The target is the bacterial sulfur carrier protein ThiS.

Target sequence: MIVRMGKQSWEFSERMQVRELLRRLNVLPNMVVVVRNGETVTEDEWLEPTDEVEVIRVISGGGGVME

Starting nanobody, numbered sequentially along the chain: QVQLVESGGGLVQPGGSLRLSCVASGFTDGPNSVYVMGWFRQAPGKEREGLSRILSIFPDYTSYSDSVKGRFTISRDNAKNTVYLQMNSLKPEDTAVYYCARSRWFTLEAEEYKYWGQGTQVTVSS

The predicted pose of the binder on its target:
């Protein structure tokens, strides 16, 4: 599976639960939203080797800089 | 037949305001669908510039380019499938064609935006 978080990306060839992915990325589940193939998923759900996954850090409030 | 349609462009004096709208249709979104809407602009002879983006599931999850930060505000109304760009304190250098776009990735890169509107002209001149 292809995983993106910010400017970082990873590739995993194995099936895993969302919670296992977050453990490997060293992120807390309550600090992120996980998106699988354009839809939100929870930490109990499974990610397949063909999935496109984005981990989005959630920050309350507006603002940021376009790159 | 997905479609993005911008509106609200026009001629305005320096210091004035405009609100652009981007209406989306034909997308098969559900309550868990995640996408990014962005505003871009292109002046004649210049590269396309990313201005702002908003995440579909968190309306406060926004970002702005330095050129418009503090003057422009992105917002959305999911019930109307509409994204807005409120433009305040307009300057002549804001003159451009303004585009809305949609991506599946939360990214700042224009090349990762798959769907584009036709554009709406904004002209800031006395």

All structures and binding effects described here are computed predictions, not measurements.

Problem 1. Tag the binder variant with Phe58→Leu and Phe106→Trp as better, worse or tied against the starting design.

Solution. Predicted to be far better. In CDR2, Phe58 lies against target Val33, whereas the smaller leucine meets target Val58. In CDR3, residue 106 keeps its backbone hydrogen bond to target Glu54. Either mutation could supply the gain, and both carry forward in this variant, now the incumbent.

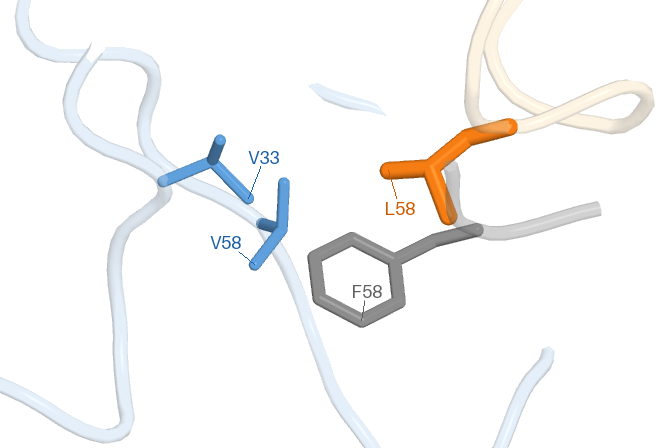
Phe58→Leu beside target Val33 and Val58, with the old side chain gray, the new one orange and target residues blue. Throughout, dashed lines are the polar contacts of just the one model drawn; the text follows the consensus of the predictions, so the two can differ.

Problem 2. Might Trp105→Ala be expected to bind more poorly than the incumbent?

Solution. Yes, far poorer binding is expected. This CDR3 tryptophan rests on target strand residues Arg4, Glu52 and Glu54, and the alanine variant has no reliable predicted placement. A methyl group probably cannot replace a broad ring covering those long side chains.

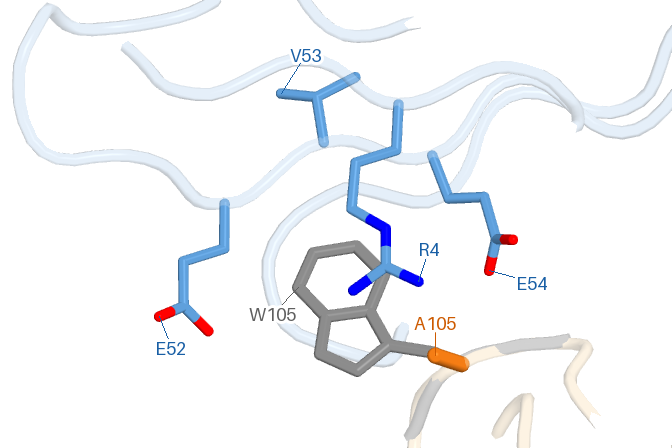
Trp105→Ala laid onto the incumbent's pose, near target Arg4, Glu52, Val53 and Glu54.

Problem 3. Imagine the incumbent with Asp60→Met and Trp105→Tyr. How would its affinity compare?

Solution. Much lower affinity is predicted, with no convincing binding arrangement. Binder Asp60 has no consistent target contact, so shrinking the ring over target Arg4, Glu52 and Glu54 is the likelier cause, though the mutations are not separated.

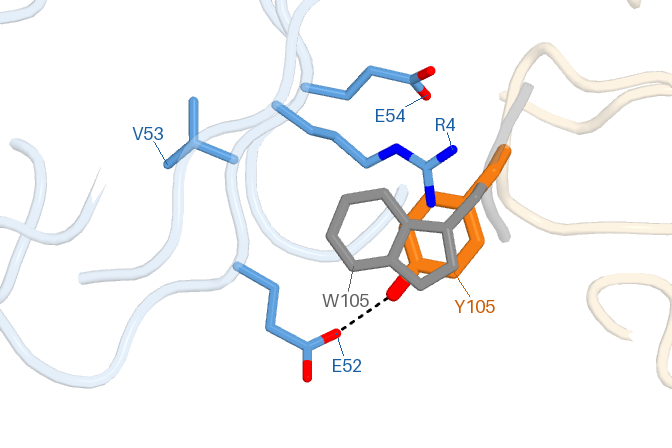
Trp105→Tyr near target Arg4, Glu52, Val53 and Glu54.

Problem 4. Is Val34→Leu with Trp105→Gln bad news for binding?

Solution. Yes, predicted binding suffers greatly. In CDR1, Val34 sits against target Val35 and Glu39 and shares a backbone hydrogen bond with target Gly38. The variant enlarges this residue while removing the binder's Trp105 ring, and its placement becomes uncertain. Either change could be responsible.

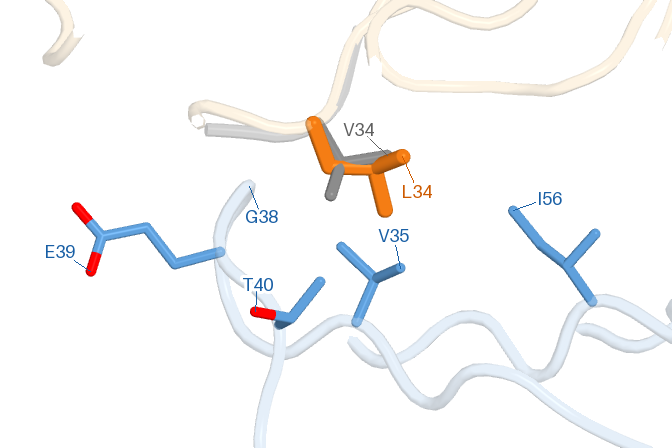
Val34→Leu laid onto the incumbent's pose, near target Val35, Gly38 and Glu39.

Problem 5. Is Ser33→Asp in the binder harmful or helpful to the complex?

Solution. Very harmful, by prediction. The serine only grazes target Gly38 and Glu39, but aspartate puts a negative charge near that glutamate, suggesting repulsion. Next door, binder Asn32 loses a hydrogen bond to target Thr40.

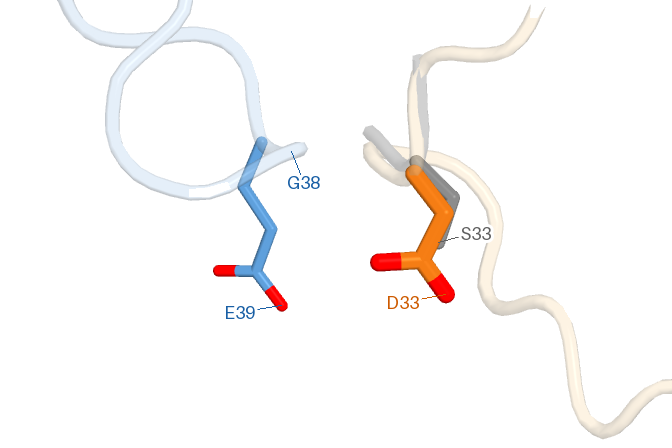
Ser33→Asp beside target Gly38 and Glu39.

Problem 6. Does Tyr61→Trp with Arg104→Tyr rate as better, worse or a tie?

Solution. Far worse in the prediction. Binder Tyr61 contacts target Ile56 and Val58 and hydrogen bonds to the backbone of target Arg57. Binder Arg104 touches target Asn37 and forms a salt bridge with target Glu52. The variant cannot be placed confidently, so added bulk and lost charge both remain plausible causes.

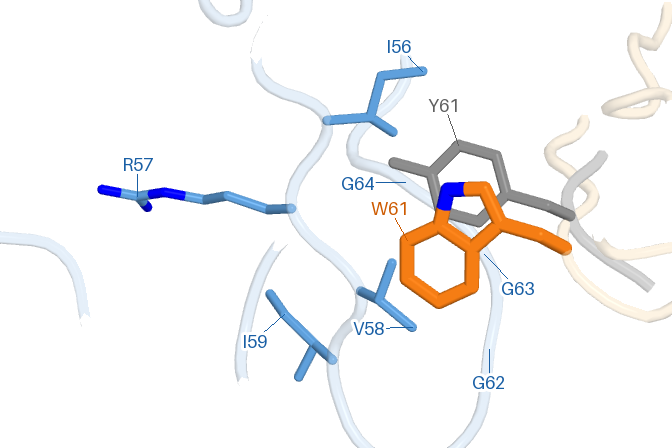
Tyr61→Trp near target Ile56, Arg57 and Val58.

Problem 7. Might Val34→Lys with Asp60→Ile be expected to weaken binding?

Solution. Yes, much weaker binding is expected, and no dependable pose emerges. A long, charged lysine probably fits poorly where valine meets target Val35, even with target Glu39 nearby. Binder Asp60 has no steady contact to lose, but its mutation may still contribute.

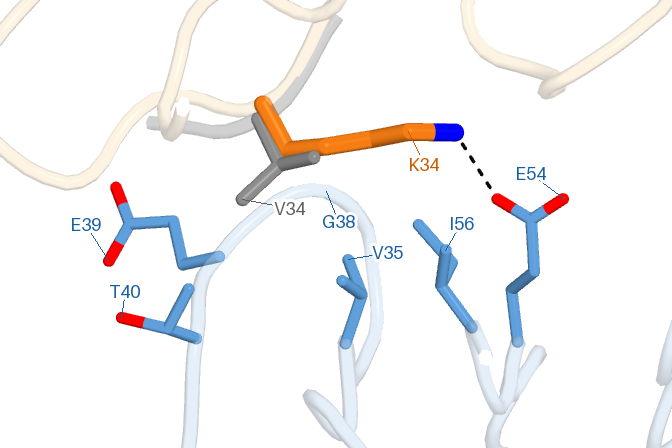
Val34→Lys near target Val35, Gly38 and Glu39.

Problem 8. Suppose a variant differs from the incumbent only by Val36→Thr. How would its affinity compare?

Solution. Higher affinity is predicted. Neither residue at this CDR1 position steadily touches the target. Elsewhere, binder Trp106 gains contact with target Ile56, while binder Arg104 loses contact with target Asn37. Swapping a methyl for a hydroxyl may act indirectly by adjusting the loops. This variant becomes the incumbent.

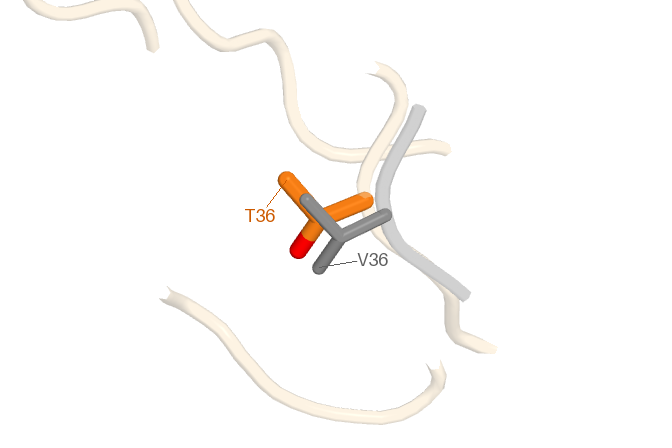
Val36→Thr, with no target residue close enough to draw.

Problem 9. Do the binder mutations Ser33→Tyr and Arg104→Tyr together spell trouble?

Solution. Yes, modelled binding falls sharply. Both tyrosines lie against target Gly38, and Tyr104 hydrogen bonds to its backbone, but the salt bridge to target Glu52 disappears. Binder Asn32 also loses its hydrogen bonds to target Thr40, and binder Ile57 leaves target Val33. The new contacts apparently cannot repay these losses.

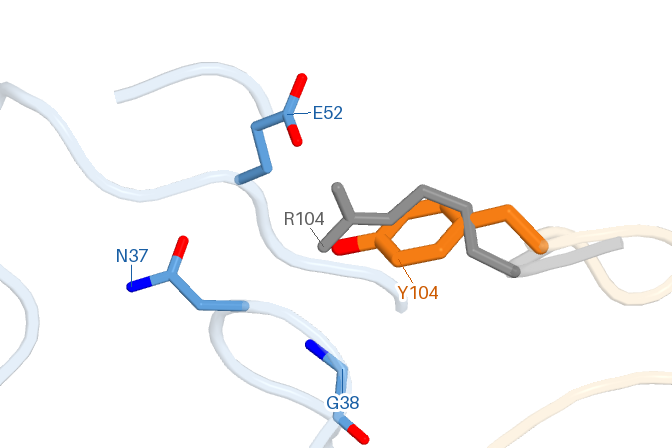
Arg104→Tyr near target Asn37, Gly38 and Glu52.

Problem 10. Does Val34→Leu alone harm or help the complex?

Solution. It is predicted to do great harm. Valine nestles against target Val35 and Glu39, whereas the leucine variant finds no reliable placement. Hydrophobicity alone seems insufficient: valine's compact, beta-branched shape may support the backbone pairing with target Gly38.

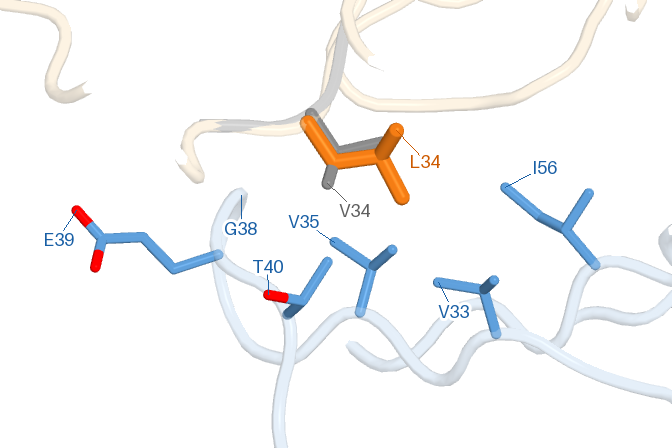
Val34→Leu near target Val35, Gly38, Glu39 and Ile56.

Problem 11. Tag Asp60→Lys with Trp105→Glu as better, worse or tied.

Solution. Computed to be far worse, with an uncertain pose. The ring covering target Arg4 and Glu54 is gone, and glutamate could be repelled by target Glu52 and Glu54. This fits the earlier losses at binder position 105, although the lysine's share is unknown.

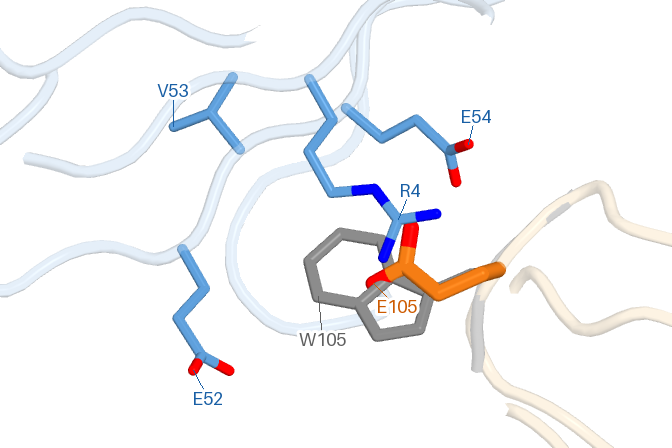
Trp105→Glu laid onto the incumbent's pose, near target Arg4, Glu52 and Glu54.

Problem 12. Might the Gly30→Ser variant bind more poorly?

Solution. No, similar binding is expected. The CDR1 glycine has no regular target partner, and serine merely brushes target Glu39. Binder Ser63 gains a contact with target Glu67, with no evident benefit. The incumbent stays.

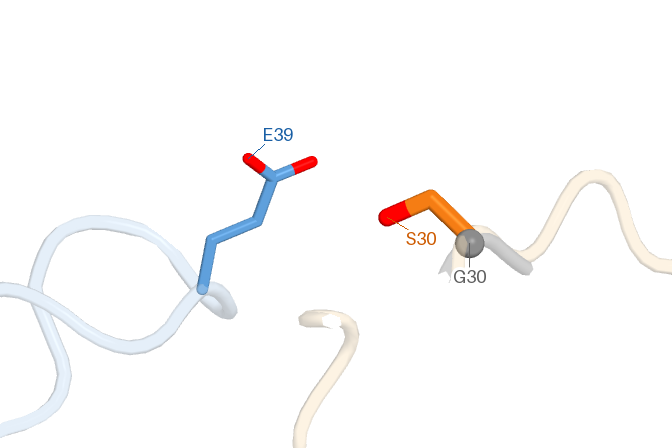
Gly30→Ser beside target Glu39.

Problem 13. Picture the incumbent with Arg104→Lys and Trp106→Phe. How would its affinity compare?

Solution. Predicted affinity is much lower. Yet lysine keeps the salt bridge to target Glu52, and phenylalanine keeps both the backbone hydrogen bond to target Glu54 and the contact with target Ile56. The contacts do not explain the drop, and neither mutation can be singled out.

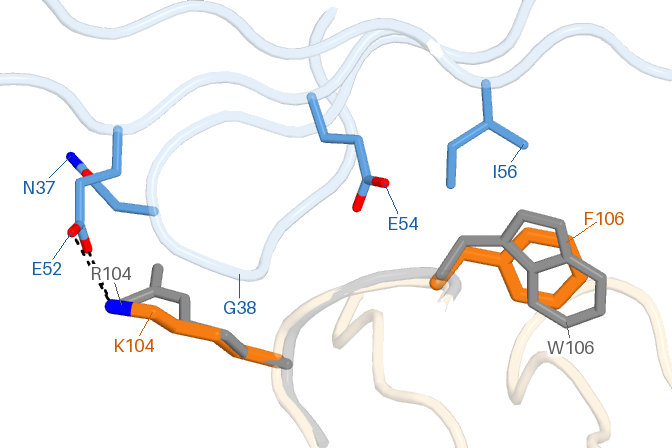
Arg104→Lys and Trp106→Phe near target Glu52, Glu54 and Ile56.

Problem 14. Is Tyr61→Phe bad news for binding?

Solution. No, the prediction is about neutral. Phenylalanine loses the hydrogen bond and packing with target Arg57 but still leans on target Ile56 and Val58. The ring therefore seems to matter more than the hydroxyl. The incumbent keeps its tyrosine.

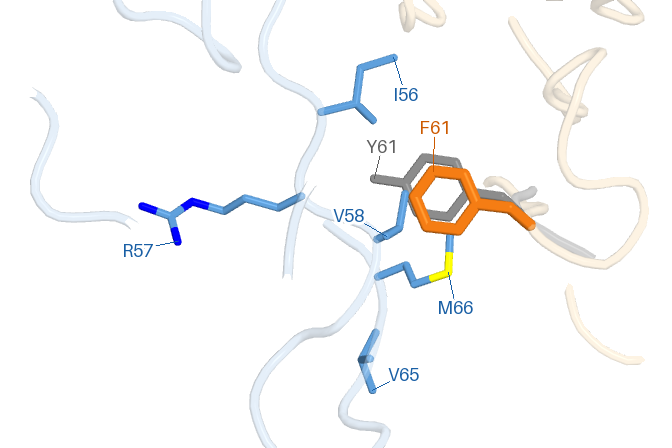
Tyr61→Phe near target Ile56, Arg57 and Val58.

Problem 15. Is Val34→Gln harmful or helpful to the complex?

Solution. Strongly harmful, as modelled. Glutamine retains the contact with target Val35 and the backbone bond to target Gly38, but trades target Glu39 for Ile56. Binder Tyr61 loses its own contact with that isoleucine, and binder Ile57 gains one with target Thr40. The longer, polar side chain may disturb the neighbouring hydrophobic packing.

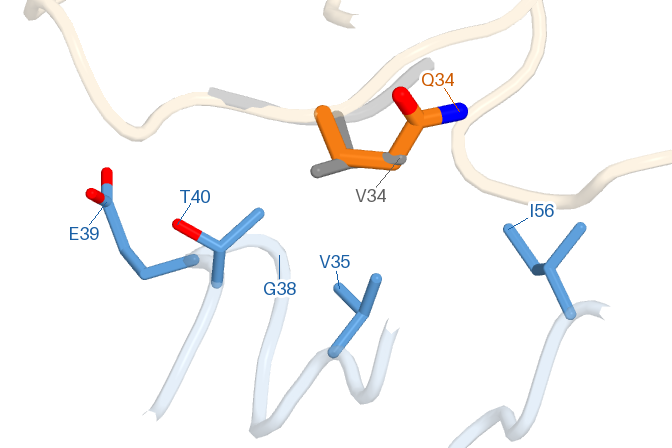
Val34→Gln near target Val35, Gly38, Glu39 and Ile56.

Problem 16. Is the Leu55→Glu variant better, worse or a tie?

Solution. Predicted to be far worse. The CDR2 leucine presses against target Ile56, while glutamate makes no lasting contact. Binder Ile57 and Trp106 also come away from target Val33 and Ile56, respectively. Burying a charge at this nonpolar patch is probably too costly.

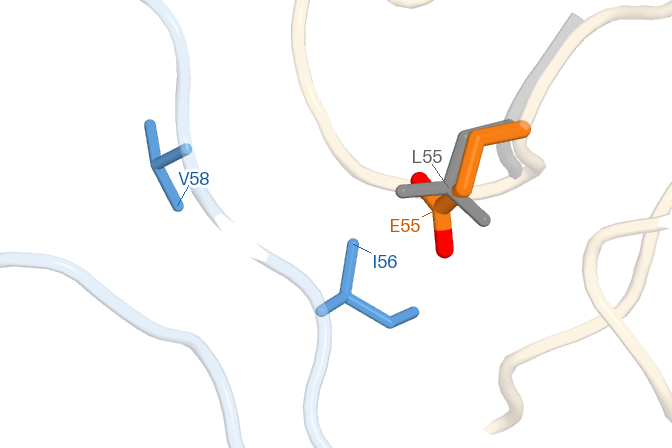
Leu55→Glu near target Ile56 and Val58.

Problem 17. Might Tyr61→Phe with Arg104→Ile be expected to bind more poorly?

Solution. Yes, poorer binding is expected. Phenylalanine still meets target Ile56 and Val58, but the new isoleucine only skims target Glu52 and Glu54 and cannot form a salt bridge. Since Tyr61→Phe alone is about neutral, losing the arginine is the likely cause.

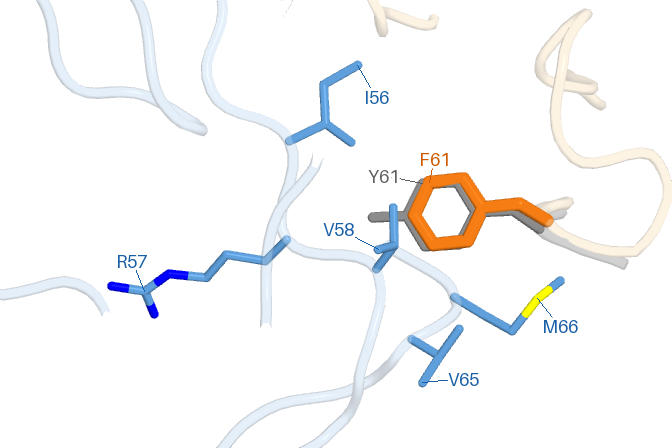
Tyr61→Phe in this variant, near target Ile56, Arg57 and Val58.

The best design overall carries Val36→Thr, Phe58→Leu and Phe106→Trp. It is predicted to bind far better than the start, with moderate confidence in its modelled interface.

Final sequence: QVQLVESGGGLVQPGGSLRLSCVASGFTDGPNSVYTMGWFRQAPGKEREGLSRILSILPDYTSYSDSVKGRFTISRDNAKNTVYLQMNSLKPEDTAVYYCARSRWWTLEAEEYKYWGQGTQVTVSS

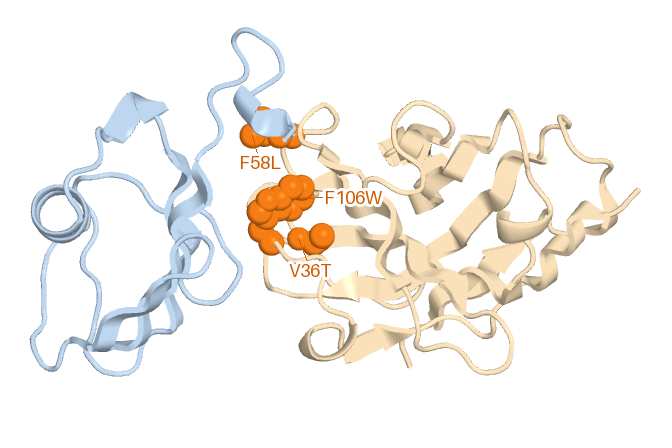
The final complex, with the target pale blue, the binder pale orange and side chains that differ from the start as orange spheres.

Against ThiS, the predictions favor a compact valine at binder position 34, with its backbone and that of binder Asn32 paired to target Gly38 and Thr40. Around target Val33, Ile56 and Val58, they favor hydrophobic side chains: binder Leu55, Ile57 and a tyrosine or phenylalanine at 61. Binder Leu58 and Trp106 are supported as a pair, and Thr36 appears to help indirectly. In CDR3, they favor Trp105 across target Arg4 and Glu54, and probably Arg104 opposite target Glu52. Binder Glu112 also forms a salt bridge with target Arg4, though no variant tests it.

The predictions argue against longer side chains at binder position 34, negative charge at 33 or 55, and replacing Trp105. Even conservative changes at 104 and 106, made together, can cost predicted binding while the contacts stay the same.